The target is a diguanylate cyclase from Acinetobacter.

Target sequence: MPSDLMTVDPLTQILNRRGISNRFNEIQNNRASSEHSICVALIDIDYFKKINDQYGHDAGDQVLIDIAQLLRLNTMQPDHVGRFGGEEFLIIFEDTSTEVAQQILERCRLAIEQHRLNYQDYSIQLTASFGLSCSSQIGIDQHSLILVANQALYQAKNAGRNQICIA

Starting minibinder: NLVDEAERVVKNFVKLLIEYGGSDEDYEKALKEFEERVKKMSKEEKRELKKRLKVLYVEVMDTLEGALAKRFLQFMKDVFRAINQ

This is the structural model for those sequences.
């Protein structure tokens, strides 16, 4: 319980930024030698500001809760799902190939696209954009993986949103 | 070996799911058999099993729709939970 207050996002109940960083550190410290593939995905909710502007911040909060639940549902324990920013999420895939990570992310993308959030008298539909970065290199740090994933996320947004770009 | 045996338990459940819909009895029996094998595994065996089962998960989910896909997703969540206990 005390560790949850320091590493868990209180709204969504997934990891917060500190929790994500701790999981990266644990992975780095536990890598023995040889190739251990790791993938990082950054996720951003498409047009989240418009949802808040149109339906209010309470609706936006429910969107964040629902997205967090959909991401957790479609990933396998102990894949590490966290809230990285206000409307941004991050997934760490341990020992997972680019191809498998992409397939899991596509399931997440479809689940979000097909989701209907009922808030008061409204039915809110939304999508998300994804950037994926993978490495089998020992010693590559979380900053480098996140930077590359963010570049891919930017590409997904520029290409029309509601899609996955792989670095 | 234990990894092969545990993976086979999951593959056998996939067959039962496709052929008979994955009854509650089949589900519970498969999960119990899986858990019995996993608790004998080393850390490295569990790591290898997780890698194989993620591949199986995405491959099988690509072939399933509707209630069967939902049933399999729940089974795989329980399977991964068992490995990480």
């Amino acid at each position: 319980m005390p560790s949850d207050l320091m590493t868990v996002d209180p709204l969504t109940q997934i990891l917060n930024r500190r929790g994500i960083s701790n999981r990266f550190n644990e992975i780095q410290n536990n890598r023995a030698s040889s190739e251990h593939s790791i993938c990082v995905a950054l996720i951003d909710i498409d047009y989240f500001k418009k949802i808040n502007d149109q339906y209010g911040h309470d609706a936006g909060d429910q969107v964040l809760i629902d997205i967090a639940q959909l991401l957790r549902l479609n990933t396998m324990q102990p894949d590490h799902v966290g809230r990285f920013g206000g409307e941004e999420f991050l997934i760490i895939f341990e020992d997972t190939s680019t191809e498998v990570a992409q397939q899991i992310l596509e399931r997440c993308r479809l689940a979000i696209e097909q989701h209907r959030l009922n808030y008061q008298d409204y039915s809110i539909q939304l999508t998300a954009s994804f950037g994926l970065s993978c490495s089998s290199q020992i010693g590559i740090d979380q900053h480098s993986l996140i930077l590359v994933a963010n570049q891919a996320l930017y590409q997904a947004k520029n290409a029309g949103r509601n899609q996955i770009c792989i670095a | 070996n234990l990894v092969d045996e545990a993976e086979r338990v999951v593959k056998n459940f996939v067959k039962l799911l496709i052929e008979y819909g994955g009854s509650d009895e089949d589900y519970e029996k498969a999960l119990k058999e899986f858990e019995e094998r996993v608790k004998k595994m080393s850390k490295e065996e569990k790591r290898e099993l997780k890698k194989r089962l993620k591949v199986l998960y995405v491959e099988v989910m690509d072939t399933l729709e509707g209630a069967l896909a939902k049933r399999f997703l729940q089974f795989m969540k329980d399977v991964f939970r068992a490995i990480n206990q």

All structures and outcomes here come from computation, not from experiment.

Q: Is the Asp26Glu variant likely to gain or lose affinity? Binder Asp26, in helix 2, has no stable contact with the target.

A: Likely neither, so the starting design remains the baseline. The longer glutamate finds no partner either.

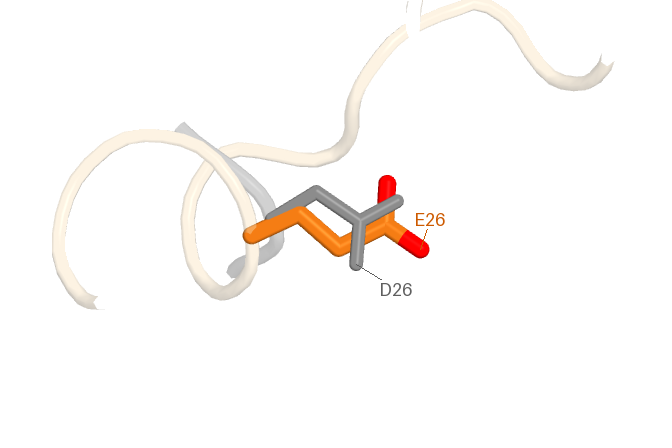
Asp26Glu, with the old side chain gray and the new one orange; target residues, otherwise blue, are too distant to appear. Dashes in these pictures mark polar contacts in a single prediction; the discussion ignores those that don't recur across predictions.

Q: Does binding rise after Asp62Glu + Phe80Met? Binder Asp62 (helix 3) hydrogen-bonds to target Gln103, and binder Phe80 (helix 4) rests against target Met76.

A: No, predicted binding falls sharply. Glu62 only grazes target Gln103, while Met80 lies against target Met76 and Gln77. Binder Lys54 reaches target Met76 but loses its salt bridge to target Asp79, and binder Tyr57 and Val58 also lose contacts. Neither change can be blamed alone.

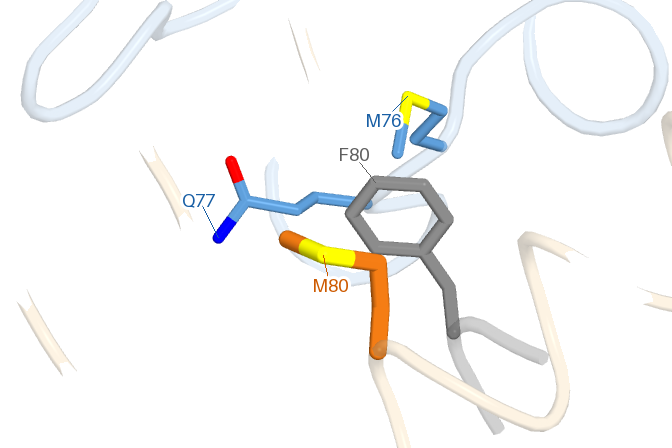
Phe80Met beside target Met76 and Gln77.

Q: What happens to binding with Gln74Leu? Binder Gln74, in helix 4, has no lasting target contact.

A: Predicted binding is roughly unchanged, and the baseline stays. Leucine does not engage the target either.

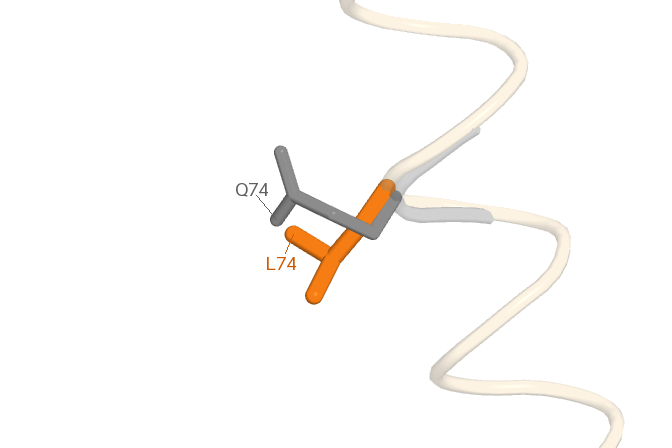
Gln74Leu, with no target residue near enough to show.

Q: Is Lys77Arg likely to gain or lose affinity? Binder Lys77, in helix 4, hydrogen-bonds to the backbone of target Arg72, Leu73 and Thr75 and leans on target Leu73 and Met76.

A: Likely to lose affinity, so lysine stays. Arginine keeps only the bond to target Arg72 and sits near that residue's positive charge. Binder Tyr57 and Asn84 also lose hydrogen bonds. Lysine's compact ammonium group probably fits this cluster of backbone carbonyls better.

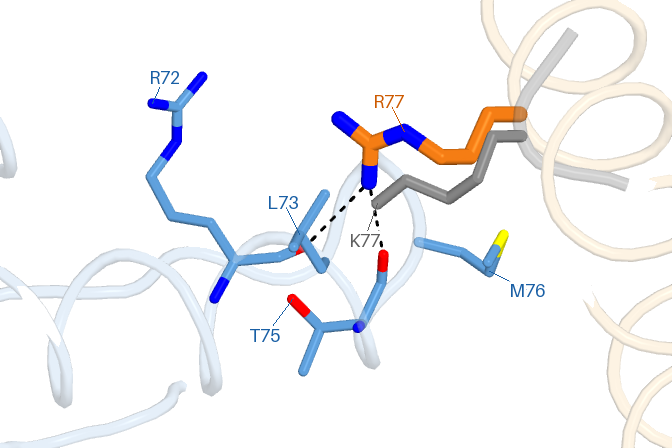
Lys77Arg with target Arg72, Leu73, Thr75 and Met76.

Q: Does binding rise after Asp62Glu alone, which lengthens the side chain bonded to target Gln103?

A: No, predicted binding stays flat, and the baseline stands. Glutamate preserves the hydrogen bond, so the earlier drop seems to require Phe80Met, alone or in combination.

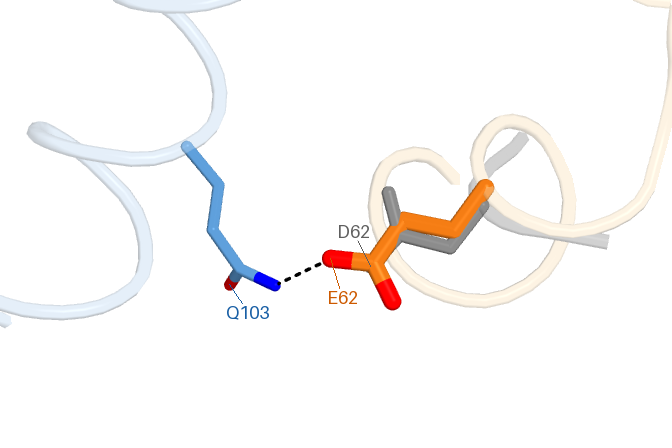
Asp62Glu next to target Gln103.

Q: What happens with Phe80Asn, which replaces the ring lying on target Met76?

A: Modelled binding gets much weaker. Asn80 touches target Met76 and Gln77 and bonds to the latter's backbone, but binder Asn84 loses its own bond there, and binder Lys77 slips off target Met76. That methionine probably prefers a larger, nonpolar neighbor.

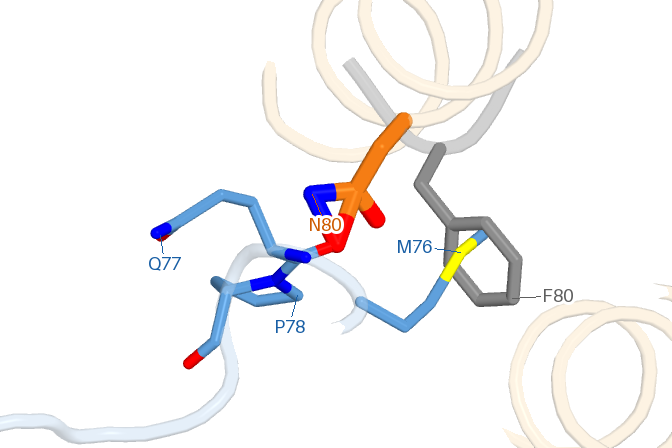
Phe80Asn with target Met76, Gln77 and Pro78.

Q: Is Val58Gln + Leu73Arg + Met76Tyr likely to gain or lose affinity? Binder Val58 (helix 3) touches target Gln103 and Ile104. In helix 4, binder Leu73 and Met76 meet the target's own Leu73 and Met76, respectively.

A: Likely to lose a great deal, and no reliable binding arrangement emerges. Making three nonpolar contacts bulkier and more polar may spoil the fit, though their effects cannot be separated.

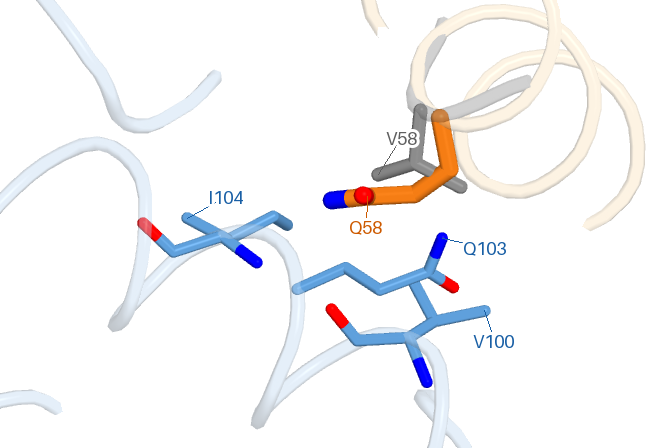
Val58Gln, overlaid on the baseline's pose, with target Val100, Gln103 and Ile104.

Q: Does binding rise after Lys50Arg? Binder Lys50, in helix 3, just brushes target Pro78.

A: Yes, predicted binding rises, and this variant becomes the baseline. Arg50 forms a salt bridge with target Asp95, probably helped by its longer reach and broad charged tip.

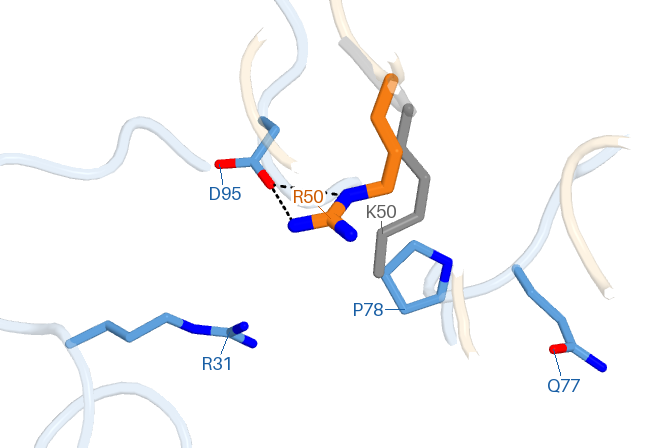
Lys50Arg among target Arg31, Gln77, Pro78 and Asp95.

Q: What happens with Phe80Met + Arg81Ala + Ile83Ala in helix 4? Binder Phe80 contacts target Met76, binder Arg81 contacts target Gln77, and binder Ile83 has no consistent target partner.

A: Predicted binding improves, and all three changes join the baseline. Met80 still meets target Met76, Ala81 hardly reaches target Gln77, and Ala83 remains uninvolved. Binder Lys54 gains contact with target Ile104 and binder Asn84 bonds to target Gln77, while some other contacts lapse. Since Phe80Met also appears in a losing variant, its surroundings seem to matter.

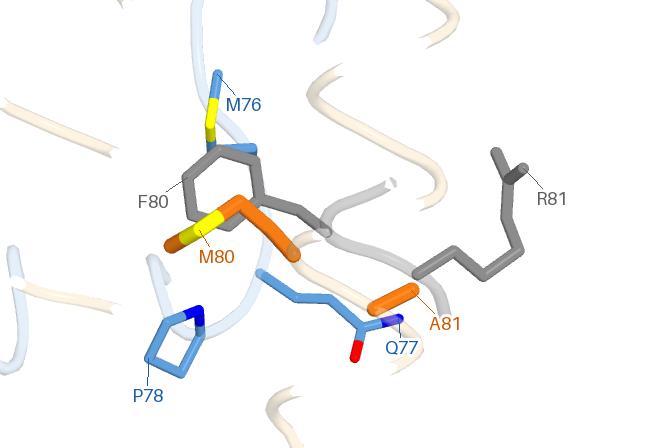
Phe80Met + Arg81Ala with target Met76, Gln77 and Pro78.

Q: Is Lys54Ala + Val58Tyr likely to gain or lose affinity? Binder Lys54, in helix 3, forms a salt bridge with target Asp79, hydrogen-bonds to target Thr96 and lies along target Val100 and Ile104. Binder Val58 touches target Val100 and Gln103.

A: Likely to lose heavily, with no dependable placement of the binder. Alanine cannot supply lysine's charge or reach, and tyrosine may crowd the target helix; either could be responsible.

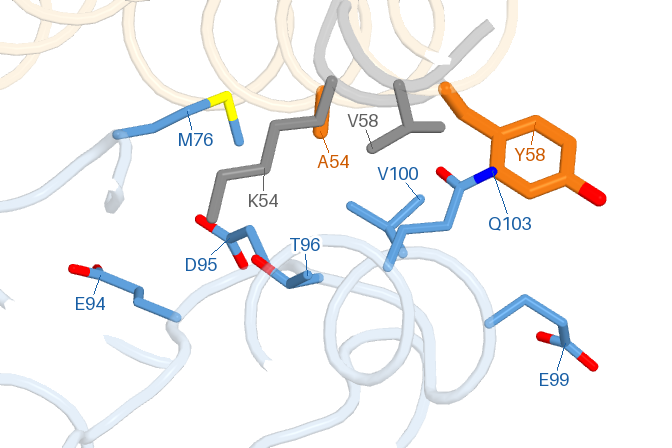
Lys54Ala + Val58Tyr near target Met76, Thr96, Val100 and Gln103.

Q: Does binding rise after Lys77Glu? The binder's lysine bonds to the backbone of target Arg72, Leu73 and Thr75.

A: No, it is predicted to fall steeply. Glu77 merely skims target Thr75, Met76 and Gln77. Glutamate cannot donate hydrogen bonds to backbone carbonyls, which likely explains the loss.

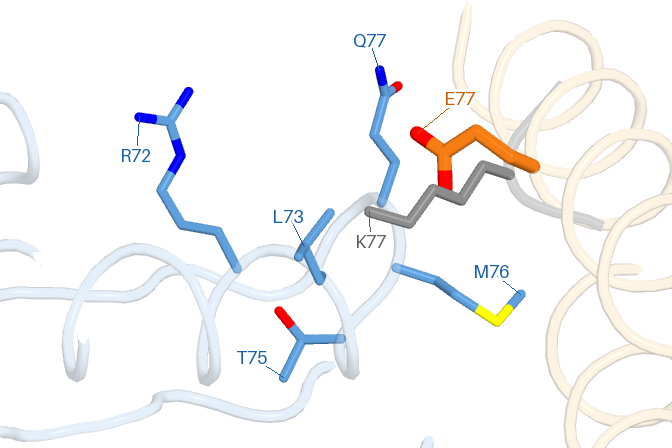
Lys77Glu with target Arg72, Leu73, Thr75, Met76 and Gln77.

Q: What happens with Glu44Lys + Lys54Glu in helix 3? Binder Glu44 has no regular target contact, while binder Lys54 engages target Asp79, Thr96, Val100 and Ile104.

A: Computed binding gets far weaker, and the binder's position becomes uncertain. Repulsion between Glu54 and target Asp79 is a plausible cause, although that change is not tested alone.

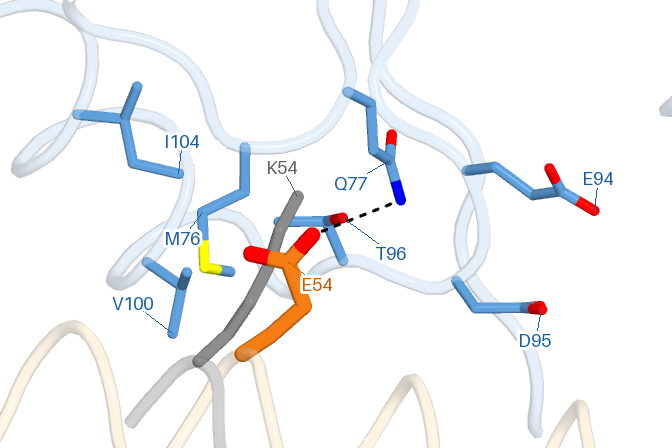
Lys54Glu near target Glu94, Asp95, Thr96, Val100 and Ile104.

Q: Is Met80Phe + Ala81Lys likely to gain or lose affinity? Binder Met80 rests on target Met76, and binder Ala81 grazes target Gln77.

A: Likely neither, and the baseline holds. Phe80 meets target Met76, Lys81 meets target Gln77, and several nearby contacts return without evident benefit. Either nonpolar residue seems acceptable at binder position 80 here.

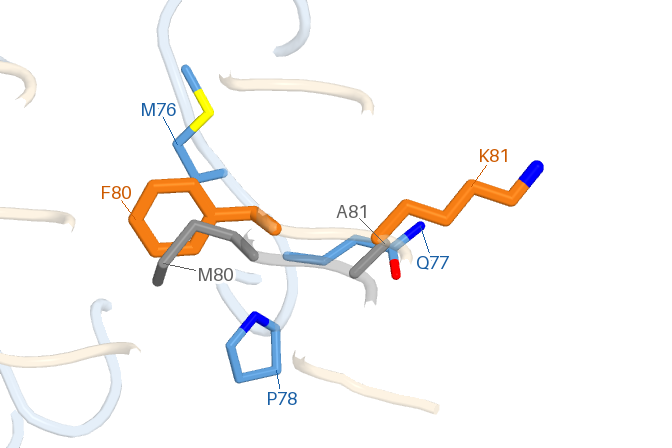
Met80Phe + Ala81Lys beside target Met76, Gln77 and Pro78.

Q: Does binding rise after Arg50Tyr + Asn84Arg? Binder Arg50 pairs with target Asp95, and binder Asn84, in helix 4, bonds to target Gln77 and touches target Pro78.

A: No, predicted binding drops greatly. Tyr50 lies on target Pro78 and Arg84 on target Gln77, while binder Lys54 leaves target Val100 and Ile104. The new packing probably cannot replace the lost salt bridge and hydrogen bond.

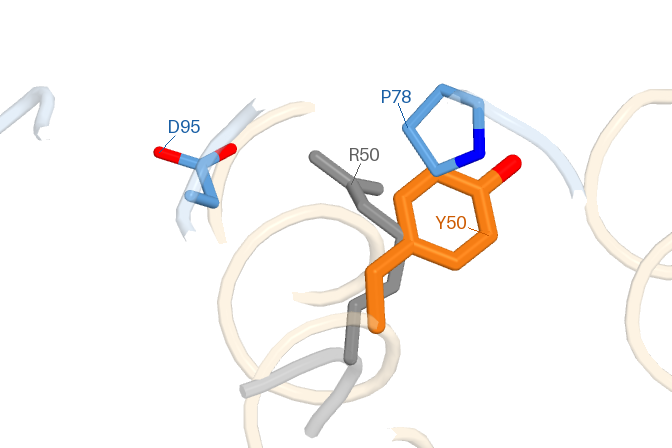
Arg50Tyr with target Pro78 and Asp95.

Q: What happens with Arg47His + Asp62Thr + Ala81Leu? Binder Arg47 (helix 3) forms a salt bridge with target Asp95, binder Asp62 now forms one with target Arg107, and binder Ala81 brushes target Gln77.

A: Expected binding is roughly unchanged, so none is kept. His47 touches target His36 and hydrogen-bonds to target Asp95, Thr62 scarcely reaches target Gln103, and Leu81 settles on target Gln77. These contacts may offset the lost salt bridges.

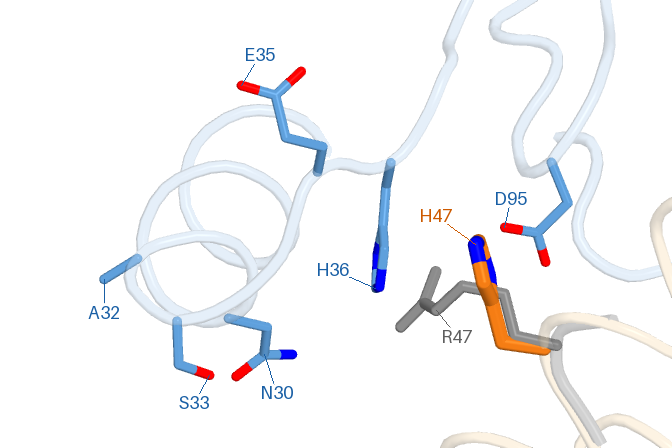
Arg47His near target Glu35, His36 and Asp95.

Q: Is Lys51Ile + Asp62Lys likely to gain or lose affinity? Binder Lys51, in helix 3, lies against target Asp95, and binder Asp62 pairs with target Arg107.

A: Likely to gain affinity, and both changes enter the baseline. Ile51 still contacts target Asp95, Lys62 gives up the salt bridge and grazes target Gln103, and binder Lys54 adds contact with target Met76. These contacts do not clearly explain the gain.

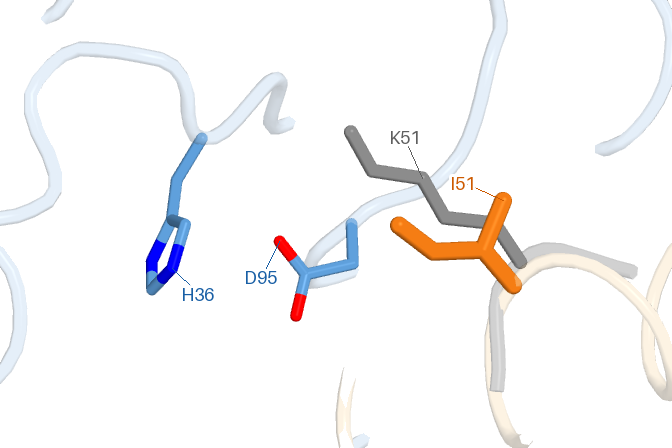
Lys51Ile beside target His36 and Asp95.

Q: Does binding rise after Leu73Ser? Binder Leu73 now makes only glancing contact with target Leu73, Asn74 and Met76.

A: No, modelled binding stays flat, and leucine remains. Ser73 just brushes target Leu73. Binder Lys77 loses its bond to that residue's backbone, perhaps balanced by a new bond from binder Lys62 to target Gln103.

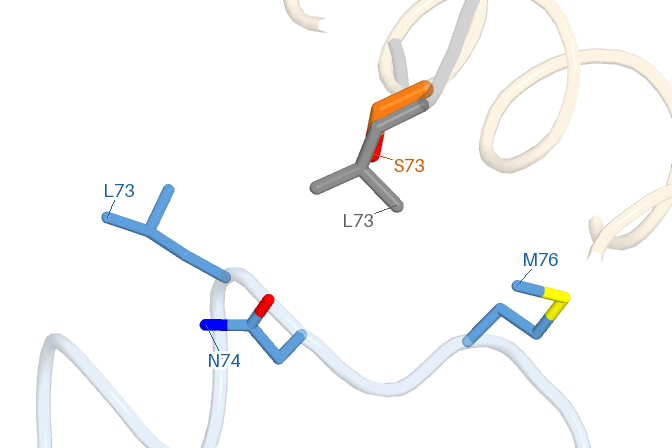
Leu73Ser with target Leu73, Asn74 and Met76.

Q: What happens with Asn84Thr? Binder Asn84 hydrogen-bonds to target Gln77 and nestles against target Gln77 and Pro78.

A: Predicted binding hardly moves, and the baseline stays. Threonine keeps the packing without the hydrogen bond, and binder Arg50 gains contact with target Pro78. The bond appears dispensable here.

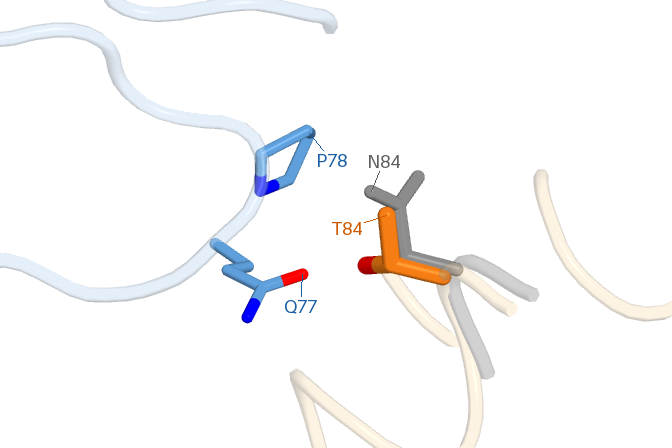
Asn84Thr beside target Gln77 and Pro78.

The best design carries Lys50Arg + Lys51Ile + Asp62Lys + Phe80Met + Arg81Ala + Ile83Ala. It is predicted to bind far better than the start, with a confidently modelled interface.

Final sequence: NLVDEAERVVKNFVKLLIEYGGSDEDYEKALKEFEERVKKMSKEEKRELRIRLKVLYVEVMKTLEGALAKRFLQFMKDVMAAANQ

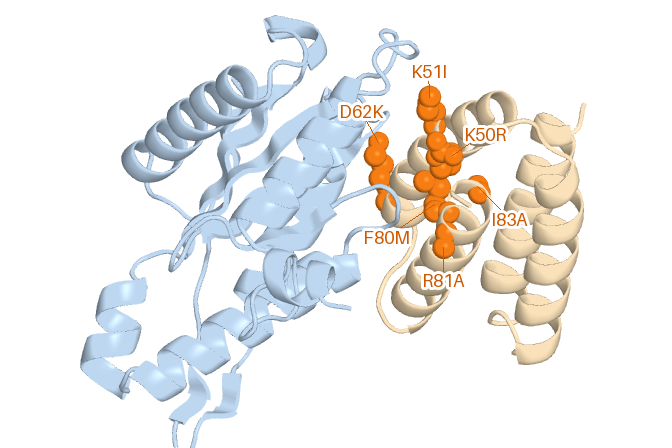
The final complex, with the target pale blue, the binder pale orange and side chains that differ from the start as orange spheres.

The predictions favor a binder that anchors helices 3 and 4 with two lysines. Binder Lys54 pairs with target Asp79 and bonds to target Thr96, while binder Lys77 bonds to the target backbone at Arg72, Leu73 and Thr75. Even arginine is a poorer substitute at 77, and both variants that replace Lys54, each with a second change, fare much worse.

Around target Asp95, the predictions favor arginine at binder position 50, accompanied by a hydrogen-bond donor at 47 and, in the best design, isoleucine at 51. Target Met76 suits hydrophobic neighbors, supplied by binder Tyr57 and, depending on context, methionine or phenylalanine at 80. Binder Val58 and Met61 cover the target helix from Val100 to Arg107, and asparagine or threonine at binder position 84 meets target Gln77 and Pro78. Binder position 62 needs no acidic side chain.

The predictions argue against reversing the charge of either anchoring lysine, placing asparagine at 80, or making binder positions 58, 73 and 76 bulkier and more polar together.